Scientist: The target is a thioredoxin domain-containing protein from Campylobacterota, possibly just one domain of it: MVERQPMPVSEYKNIKHNIGNGKPTILAFGMSHCYSCIAMSKVFAEVLKEHPEFQIYAIDGQKERIISRDIYKLKEMPTQIFFDAKGNEVFRHTGAYKKPVLDIILKKWGFV

The starting minibinder has 92 residues: GVVVKDGVKIEVDEKNRIAIISDKKHHIRFDYRDIGQRIKKIRKEAGKKASKKNVLKEFIKFVAELLKASGFSKKQIALVKAILAKIDLGID

Predicted structure:
């Protein structure tokens, strides 16, 4: 049985300049002891395997509490925040979902 | 405006053009200021009518599709659609 690996974690300071750079961005907030966070990250990792050019970043919301709690006002994890090419937040979801739901969102917002 | 009914909470902030649909498991937030213009562009590129009415219908369809895939009931989805039918997506 082959399991997918979750996305490697990015530091927000290193990727924040990509938000609004003419491409859509997804910030996937999670933490290490969160089964649903890991599950959601594995779905995103599958997408990135097929589309390595997509701007999808895993952020440790527990390590980066100022970003998660104070800037983005997250109350729960996992939370995914979708930004359009101009950097405007257009959608966010708390919880995990399967690839078919993610595919609907990706198609709608011009990732694919 | 805030509506709580049938196990779902629907919040619309017309000033900031934000809509939030939530229940115990879900929190779906739309900043719909730019969504209307994006849908309008997509429809024009596809040779479809891009009136305010048609763009709003497509936005509502997307939200309904997402809610269905997320496990919201038909009754909950119908409530959300009725509330969203009244919003102004801010195109032309």
């Amino acid at each position: 049985m082959v399991e997918r690996q979750p996305m490697p974690v990015s530091e927000y300071k290193n990727i924040k300049h990509n938000i609004g750079n003419g491409k859509p961005t997804i910030l996937a907030f999670g933490m290490s002891h969160c089964y649903s966070c890991i599950a959601m990250s594995k779905v995103f990792a599958e997408v990135l395997k097929e589309h390595p050019e997509f701007q999808i970043y895993a952020i440790d919301g527990q390590k980066e509490r100022i970003i998660s709690r104070d800037i983005y006002k997250l109350k729960e994890m996992p939370t995914q925040i979708f930004f359009d090419a101009k950097g405007n937040e257009v959608f966010r979801h708390t919880g995990a979902y399967k690839k078919p739901v993610l595919d609907i969102i990706l198609k709608k917002w011009g990732f694919v | 405006g805030v509506v709580v009914k049938d196990g779902v909470k629907i919040e619309v902030d017309e000033k900031n053009r934000i809509a939030i649909i939530s229940d115990k498991k879900h929190h779906i937030r739309f900043d719909y200021r730019d969504i209307g213009q994006r849908i309008k562009k997509i429809r024009k590129e596809a040779g479809k009518k891009a009136s305010k009415k048609n763009v709003l219908k497509e936005f509502i369809k997307f939200v309904a599709e997402l809610l269905k895939a997320s496990g919201f009931s038909k009754k909950q989805i119908a409530l959300v659609k009725a509330i969203l039918a009244k919003i102004d997506l801010g195109i032309d």

Where is the site?

Colleague: It covers a strand, a helix and neighbouring loops near the target's C-terminus. All the structures and outcomes here are computed, not measured.

Scientist: Suppose I order Leu66 to Gln, in the binder's second helix. Does it bind better or worse than the start?

Colleague: Worse; predicted binding drops. Neither design is placed reliably on the target, so contacts can't tell us why.

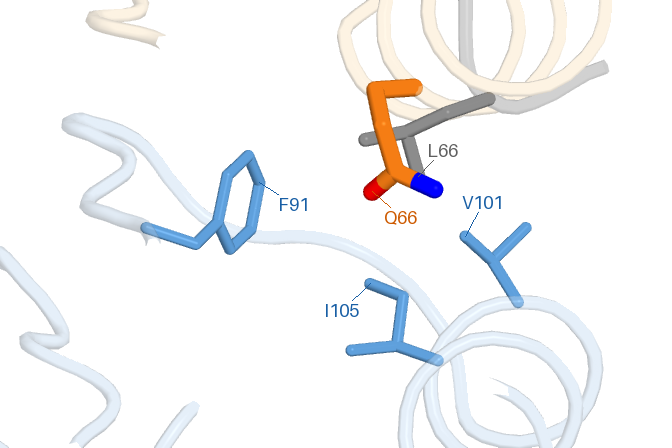
Binder Leu66 to Gln, with the old side chain gray, the new one orange, and target Phe91, Val101 and Ile105 blue. Only one of the repeated predictions is pictured each time, with dashes for its possible hydrogen bonds; the text follows the consensus of the predictions, so the two can differ.

Scientist: What affinity change is expected for Arg38 to Gln, in the binder's first helix?

Colleague: A predicted decrease. The mutation removes a positive charge, but the binding arrangement is too uncertain to identify a lost partner.

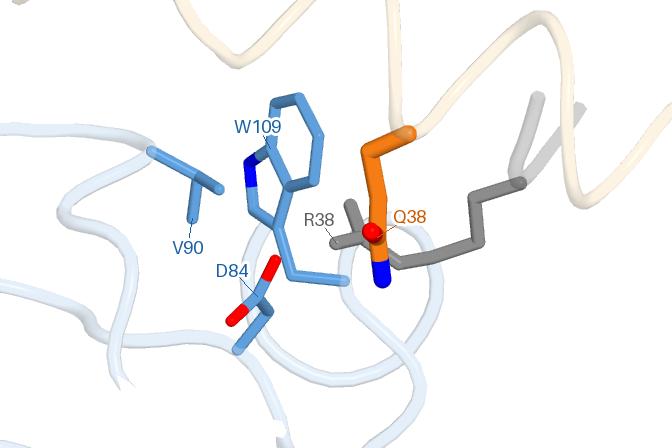
Arg38 to Gln, with target Asp84, Val90 and Trp109.

Scientist: Is Phe62 to Tyr, in the binder's second helix, likely to enhance or reduce affinity?

Colleague: It's expected to reduce it. The ring gains a hydroxyl, with no dependable model of what that group meets.

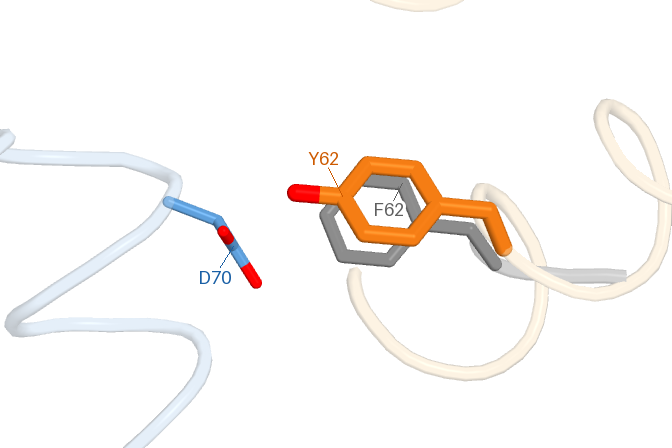
Phe62 to Tyr, overlaid in the new pose, with target Asp70.

Scientist: With binder Leu66 to Val, does the design hold on as well as before?

Colleague: No, it's predicted to hold less well. Valine is still hydrophobic, so leucine's length or shape may matter, though no trustworthy contacts support that inference.

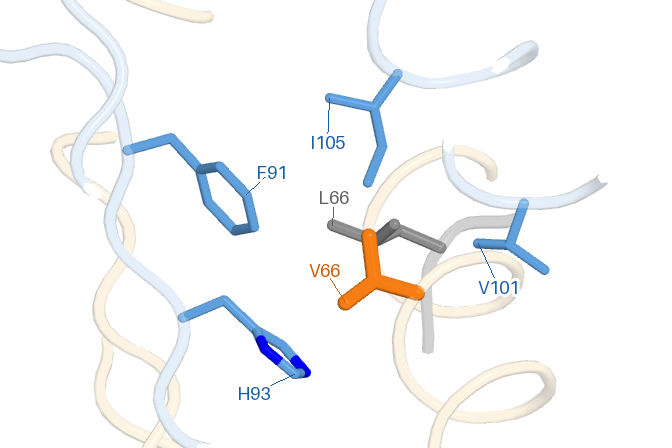
Leu66 to Val, with target Phe91, His93, Val101 and Ile105.

Scientist: After Ile28 to Gln, in the binder's fourth strand, does binding go down?

Colleague: Yes, predicted binding goes down. A branched hydrophobic side chain becomes a flexible amide, and the docking remains unresolved.

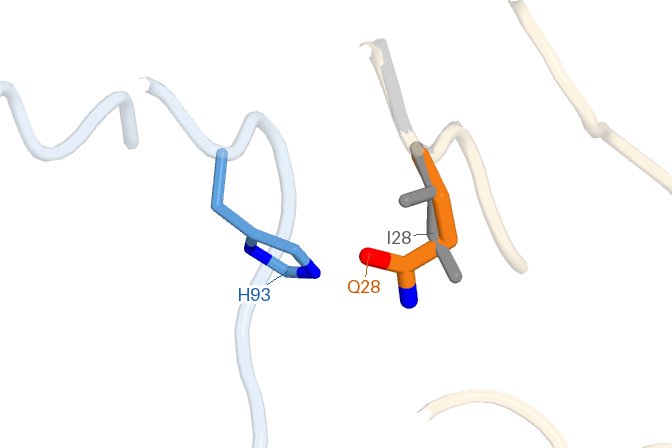
Ile28 to Gln, overlaid in the new pose, with target His93.

Scientist: Is Phe30 to Leu, on that same strand, worse at binding?

Colleague: No, the predictions are comparable. Neither design has a settled position, so this says little about the ring's role.

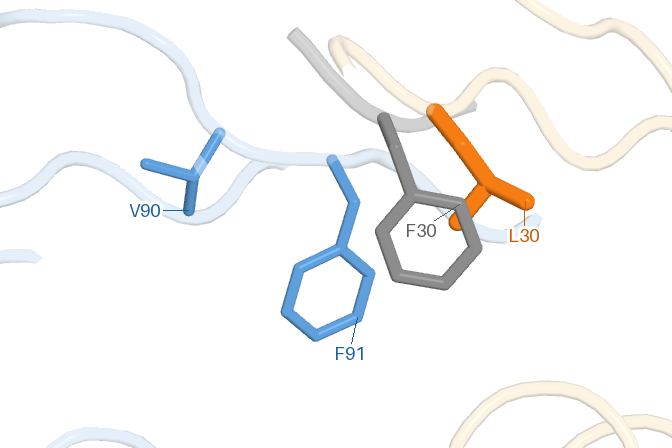
Phe30 to Leu, with target Val90 and Phe91.

Scientist: Would Ala69 to Arg, in the binder's second helix, bind better or worse?

Colleague: Worse, by prediction. It adds bulk and charge, but no reliable structure shows which matters. The starting design remains the current lead.

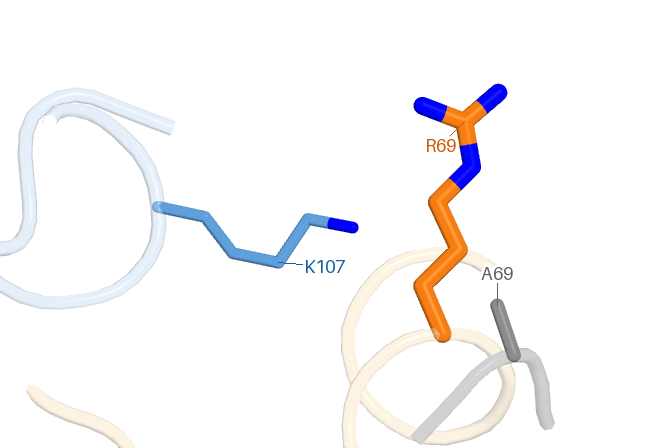
Ala69 to Arg, overlaid in the new pose, with target Lys107.

Scientist: What is the expected affinity change for binder Ile28 to Asn?

Colleague: A large predicted increase, making this the current lead. The binder now has a credible placement, with Asn28 resting against target His93 and hydrogen bonding to it. Isoleucine's side chain cannot make that bond. Since glutamine offers the same amide and fares worse, the shorter reach probably matters too.

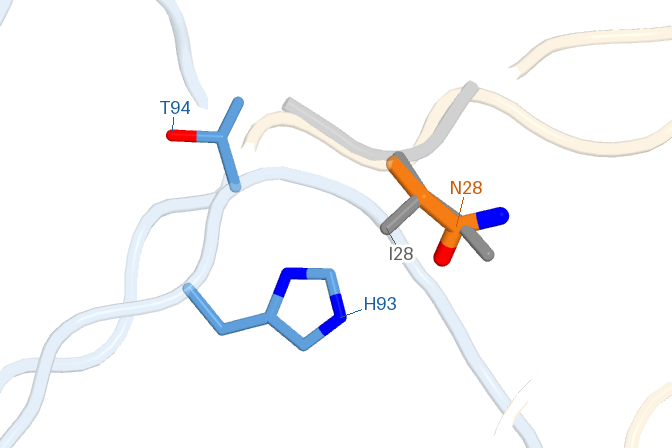
Ile28 to Asn, overlaid in the new pose, with target His93 and Thr94.

Scientist: On that lead, should binder Phe62 to Ile enhance or reduce affinity?

Colleague: It's expected to reduce it sharply. Phe62 lies against target Phe91, Ile104 and Lys108, whereas isoleucine meets Lys108 and Trp109. The binder shifts, gaining backbone hydrogen bonds to target Val90 and Arg92, but its Ile35, Arg38 and Ile42 lose their respective contacts with target Phe91, Val90 and Trp109. The broad ring may seat the binder better on this largely hydrophobic surface. Phe62 stays.

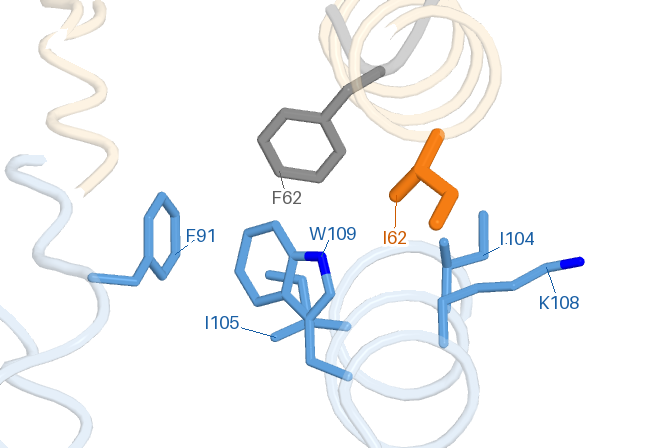
Phe62 to Ile, with target Phe91, Ile104, Ile105, Lys108 and Trp109.

Scientist: Does Ser70 to Leu, in the binder's second helix, hold on as well as the current lead?

Colleague: Yes, and it's predicted to hold better, so Leu70 is kept. Serine only grazes target Val101, while leucine nestles against both Tyr97 and Val101, plausibly burying more nonpolar surface.

The binder also moves. Its His26 gains packing and a hydrogen bond with target His93 as Asn28 loses its bond there, and its His27 pairs backbones with target Thr94. Binder Ile35 and Arg38 come away from target Phe91 and Val90, so the benefit may reflect the whole rearrangement.

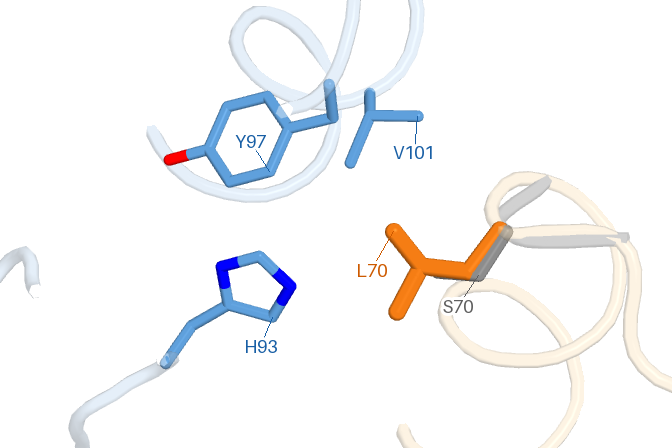
Ser70 to Leu, overlaid in the new pose, with target His93, Tyr97 and Val101.

Scientist: After His27 to Thr, in the binder's fourth strand, does binding fall?

Colleague: No, predicted binding rises, and Thr27 joins the current lead. Both residues make the same backbone hydrogen bond with target Thr94, so contacts don't explain the gain. Threonine's preference for strands might steady this segment.

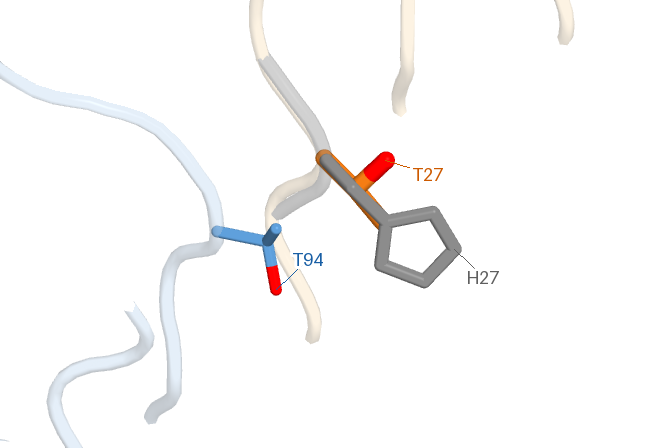
His27 to Thr, with target Thr94.

Scientist: Is His26 to Ser, in the adjoining binder loop, worse than the current lead?

Colleague: Yes, far worse in the prediction, so His26 stays. Histidine presses against target His93 and hydrogen bonds to it, while serine only brushes His93 and Thr94. Binder Asn28 regains its bond to His93 and Leu70 reaches that residue too, but these apparently cannot replace the ring.

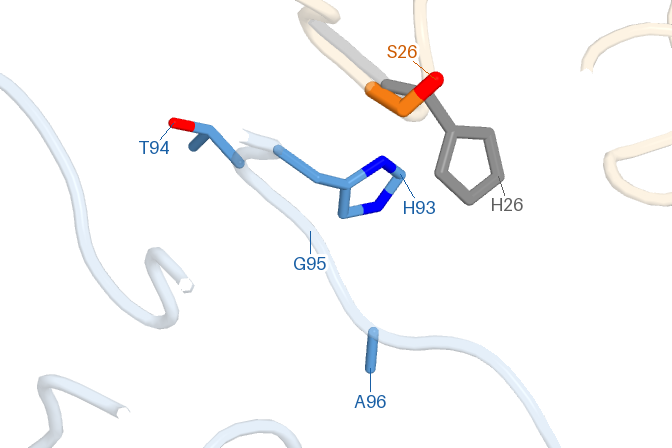
His26 to Ser, with target His93, Thr94, Gly95 and Ala96.

Scientist: If I order binder Arg38 to Lys, should I expect better or worse binding?

Colleague: Neither; predicted binding is about the same, and the current lead keeps arginine. Both side chains lie against target Trp109, but only arginine hydrogen bonds to its backbone. That bond seems to contribute little.

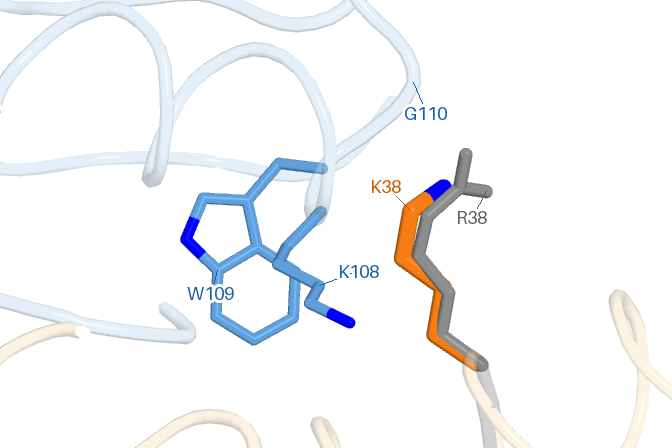
Arg38 to Lys, with target Lys108, Trp109 and Gly110.

Scientist: How should affinity change with binder Asn28 to Arg?

Colleague: A large decrease is expected, so Asn28 stays. In the current lead, asparagine sits against target Phe91, and arginine adds contact with His93. Binder His26 then loses its His93 hydrogen bond and engages target Gly95 and Ala96, while binder Leu70 loses target Tyr97. The long side chain may crowd its neighbours out of useful positions.

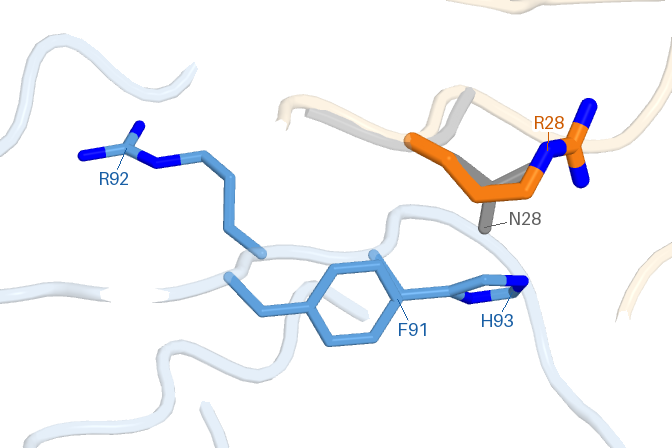
Asn28 to Arg, with target Phe91, Arg92 and His93.

Scientist: Is Asp31 to Asn, in the binder's fourth strand, affinity-enhancing or affinity-reducing?

Colleague: It's expected to be enhancing, and it carries forward. Asparagine keeps the packing and backbone hydrogen bond with target Val90, and adds contact with Glu89, including a hydrogen bond to its backbone. A neutral amide probably suits this acidic neighbourhood better than a carboxylate, even though binder Asp34 now approaches the similarly charged target Asp84.

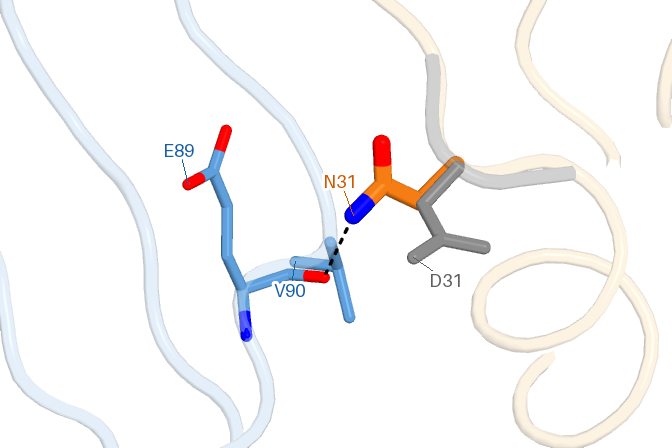
Asp31 to Asn, with target Glu89 and Val90.

Scientist: With binder Asn28 to Tyr, does the design still hold on as well?

Colleague: No, its predicted hold is much weaker. Tyrosine touches target His93 as well as Phe91, which asparagine already contacts. Binder Leu66 trades target Phe91 for Ile104, and binder Leu70 loses target Tyr97. Binder Phe62 gains Phe91 and the two aspartates separate, but that seems insufficient. As with arginine, extra bulk may disturb the surrounding fit.

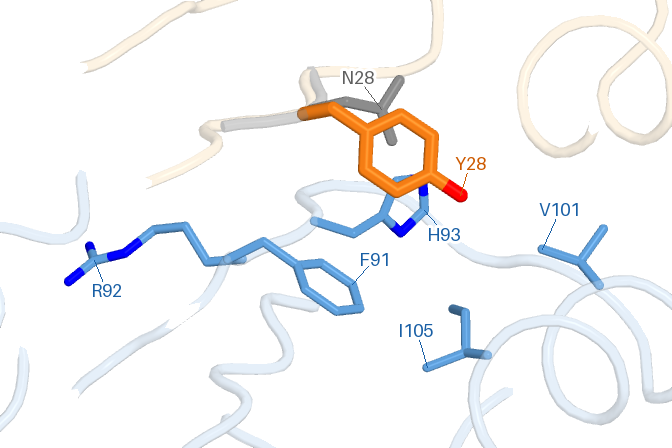
Asn28 to Tyr, with target Phe91, Arg92, His93, Val101 and Ile105.

Scientist: Which design is best overall?

Colleague: The one combining Ile28 to Asn, Ser70 to Leu, His27 to Thr and Asp31 to Asn. It's predicted to bind far better than the start, with a confidently modelled interface.

Its sequence is: GVVVKDGVKIEVDEKNRIAIISDKKHTNRFNYRDIGQRIKKIRKEAGKKASKKNVLKEFIKFVAELLKALGFSKKQIALVKAILAKIDLGID

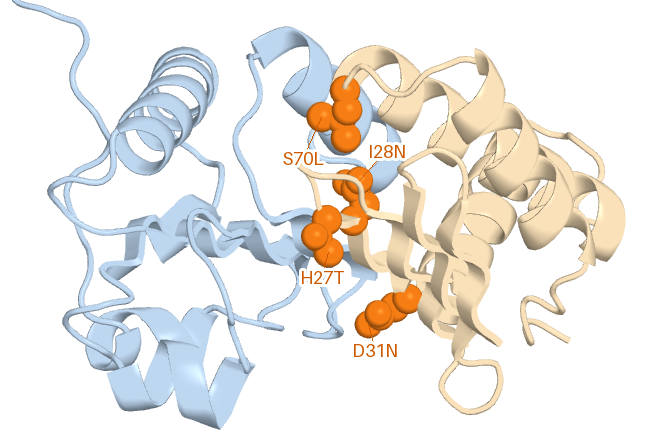
The final complex, with the target pale blue, the binder pale orange and side chains that differ from the start as orange spheres.

Scientist: So what does this target want from a binder?

Colleague: The predictions favor a strand paired with the target's own, with binder Thr27, Arg29 and Asn31 making backbone hydrogen bonds to target Thr94, Arg92 and Val90. They prefer histidine at binder position 26 against target His93, strand-friendly threonine at 27, a short amide at 28, and a neutral amide at 31 beside target Glu89.

Alongside that strand, they favor substantial hydrophobic side chains on the binder's second helix: Phe62 against target Ile104, Lys108 and Trp109, Leu66 against Phe91 and Ile105, and Leu70 against Tyr97 and Val101. Binder position 38 accepts arginine or lysine.

They argue against long or bulky residues at 28, serine at 26 or 70, and isoleucine at 62. With less structural support, they also disfavor glutamine at 38, tyrosine at 62, glutamine or valine at 66, and arginine at 69.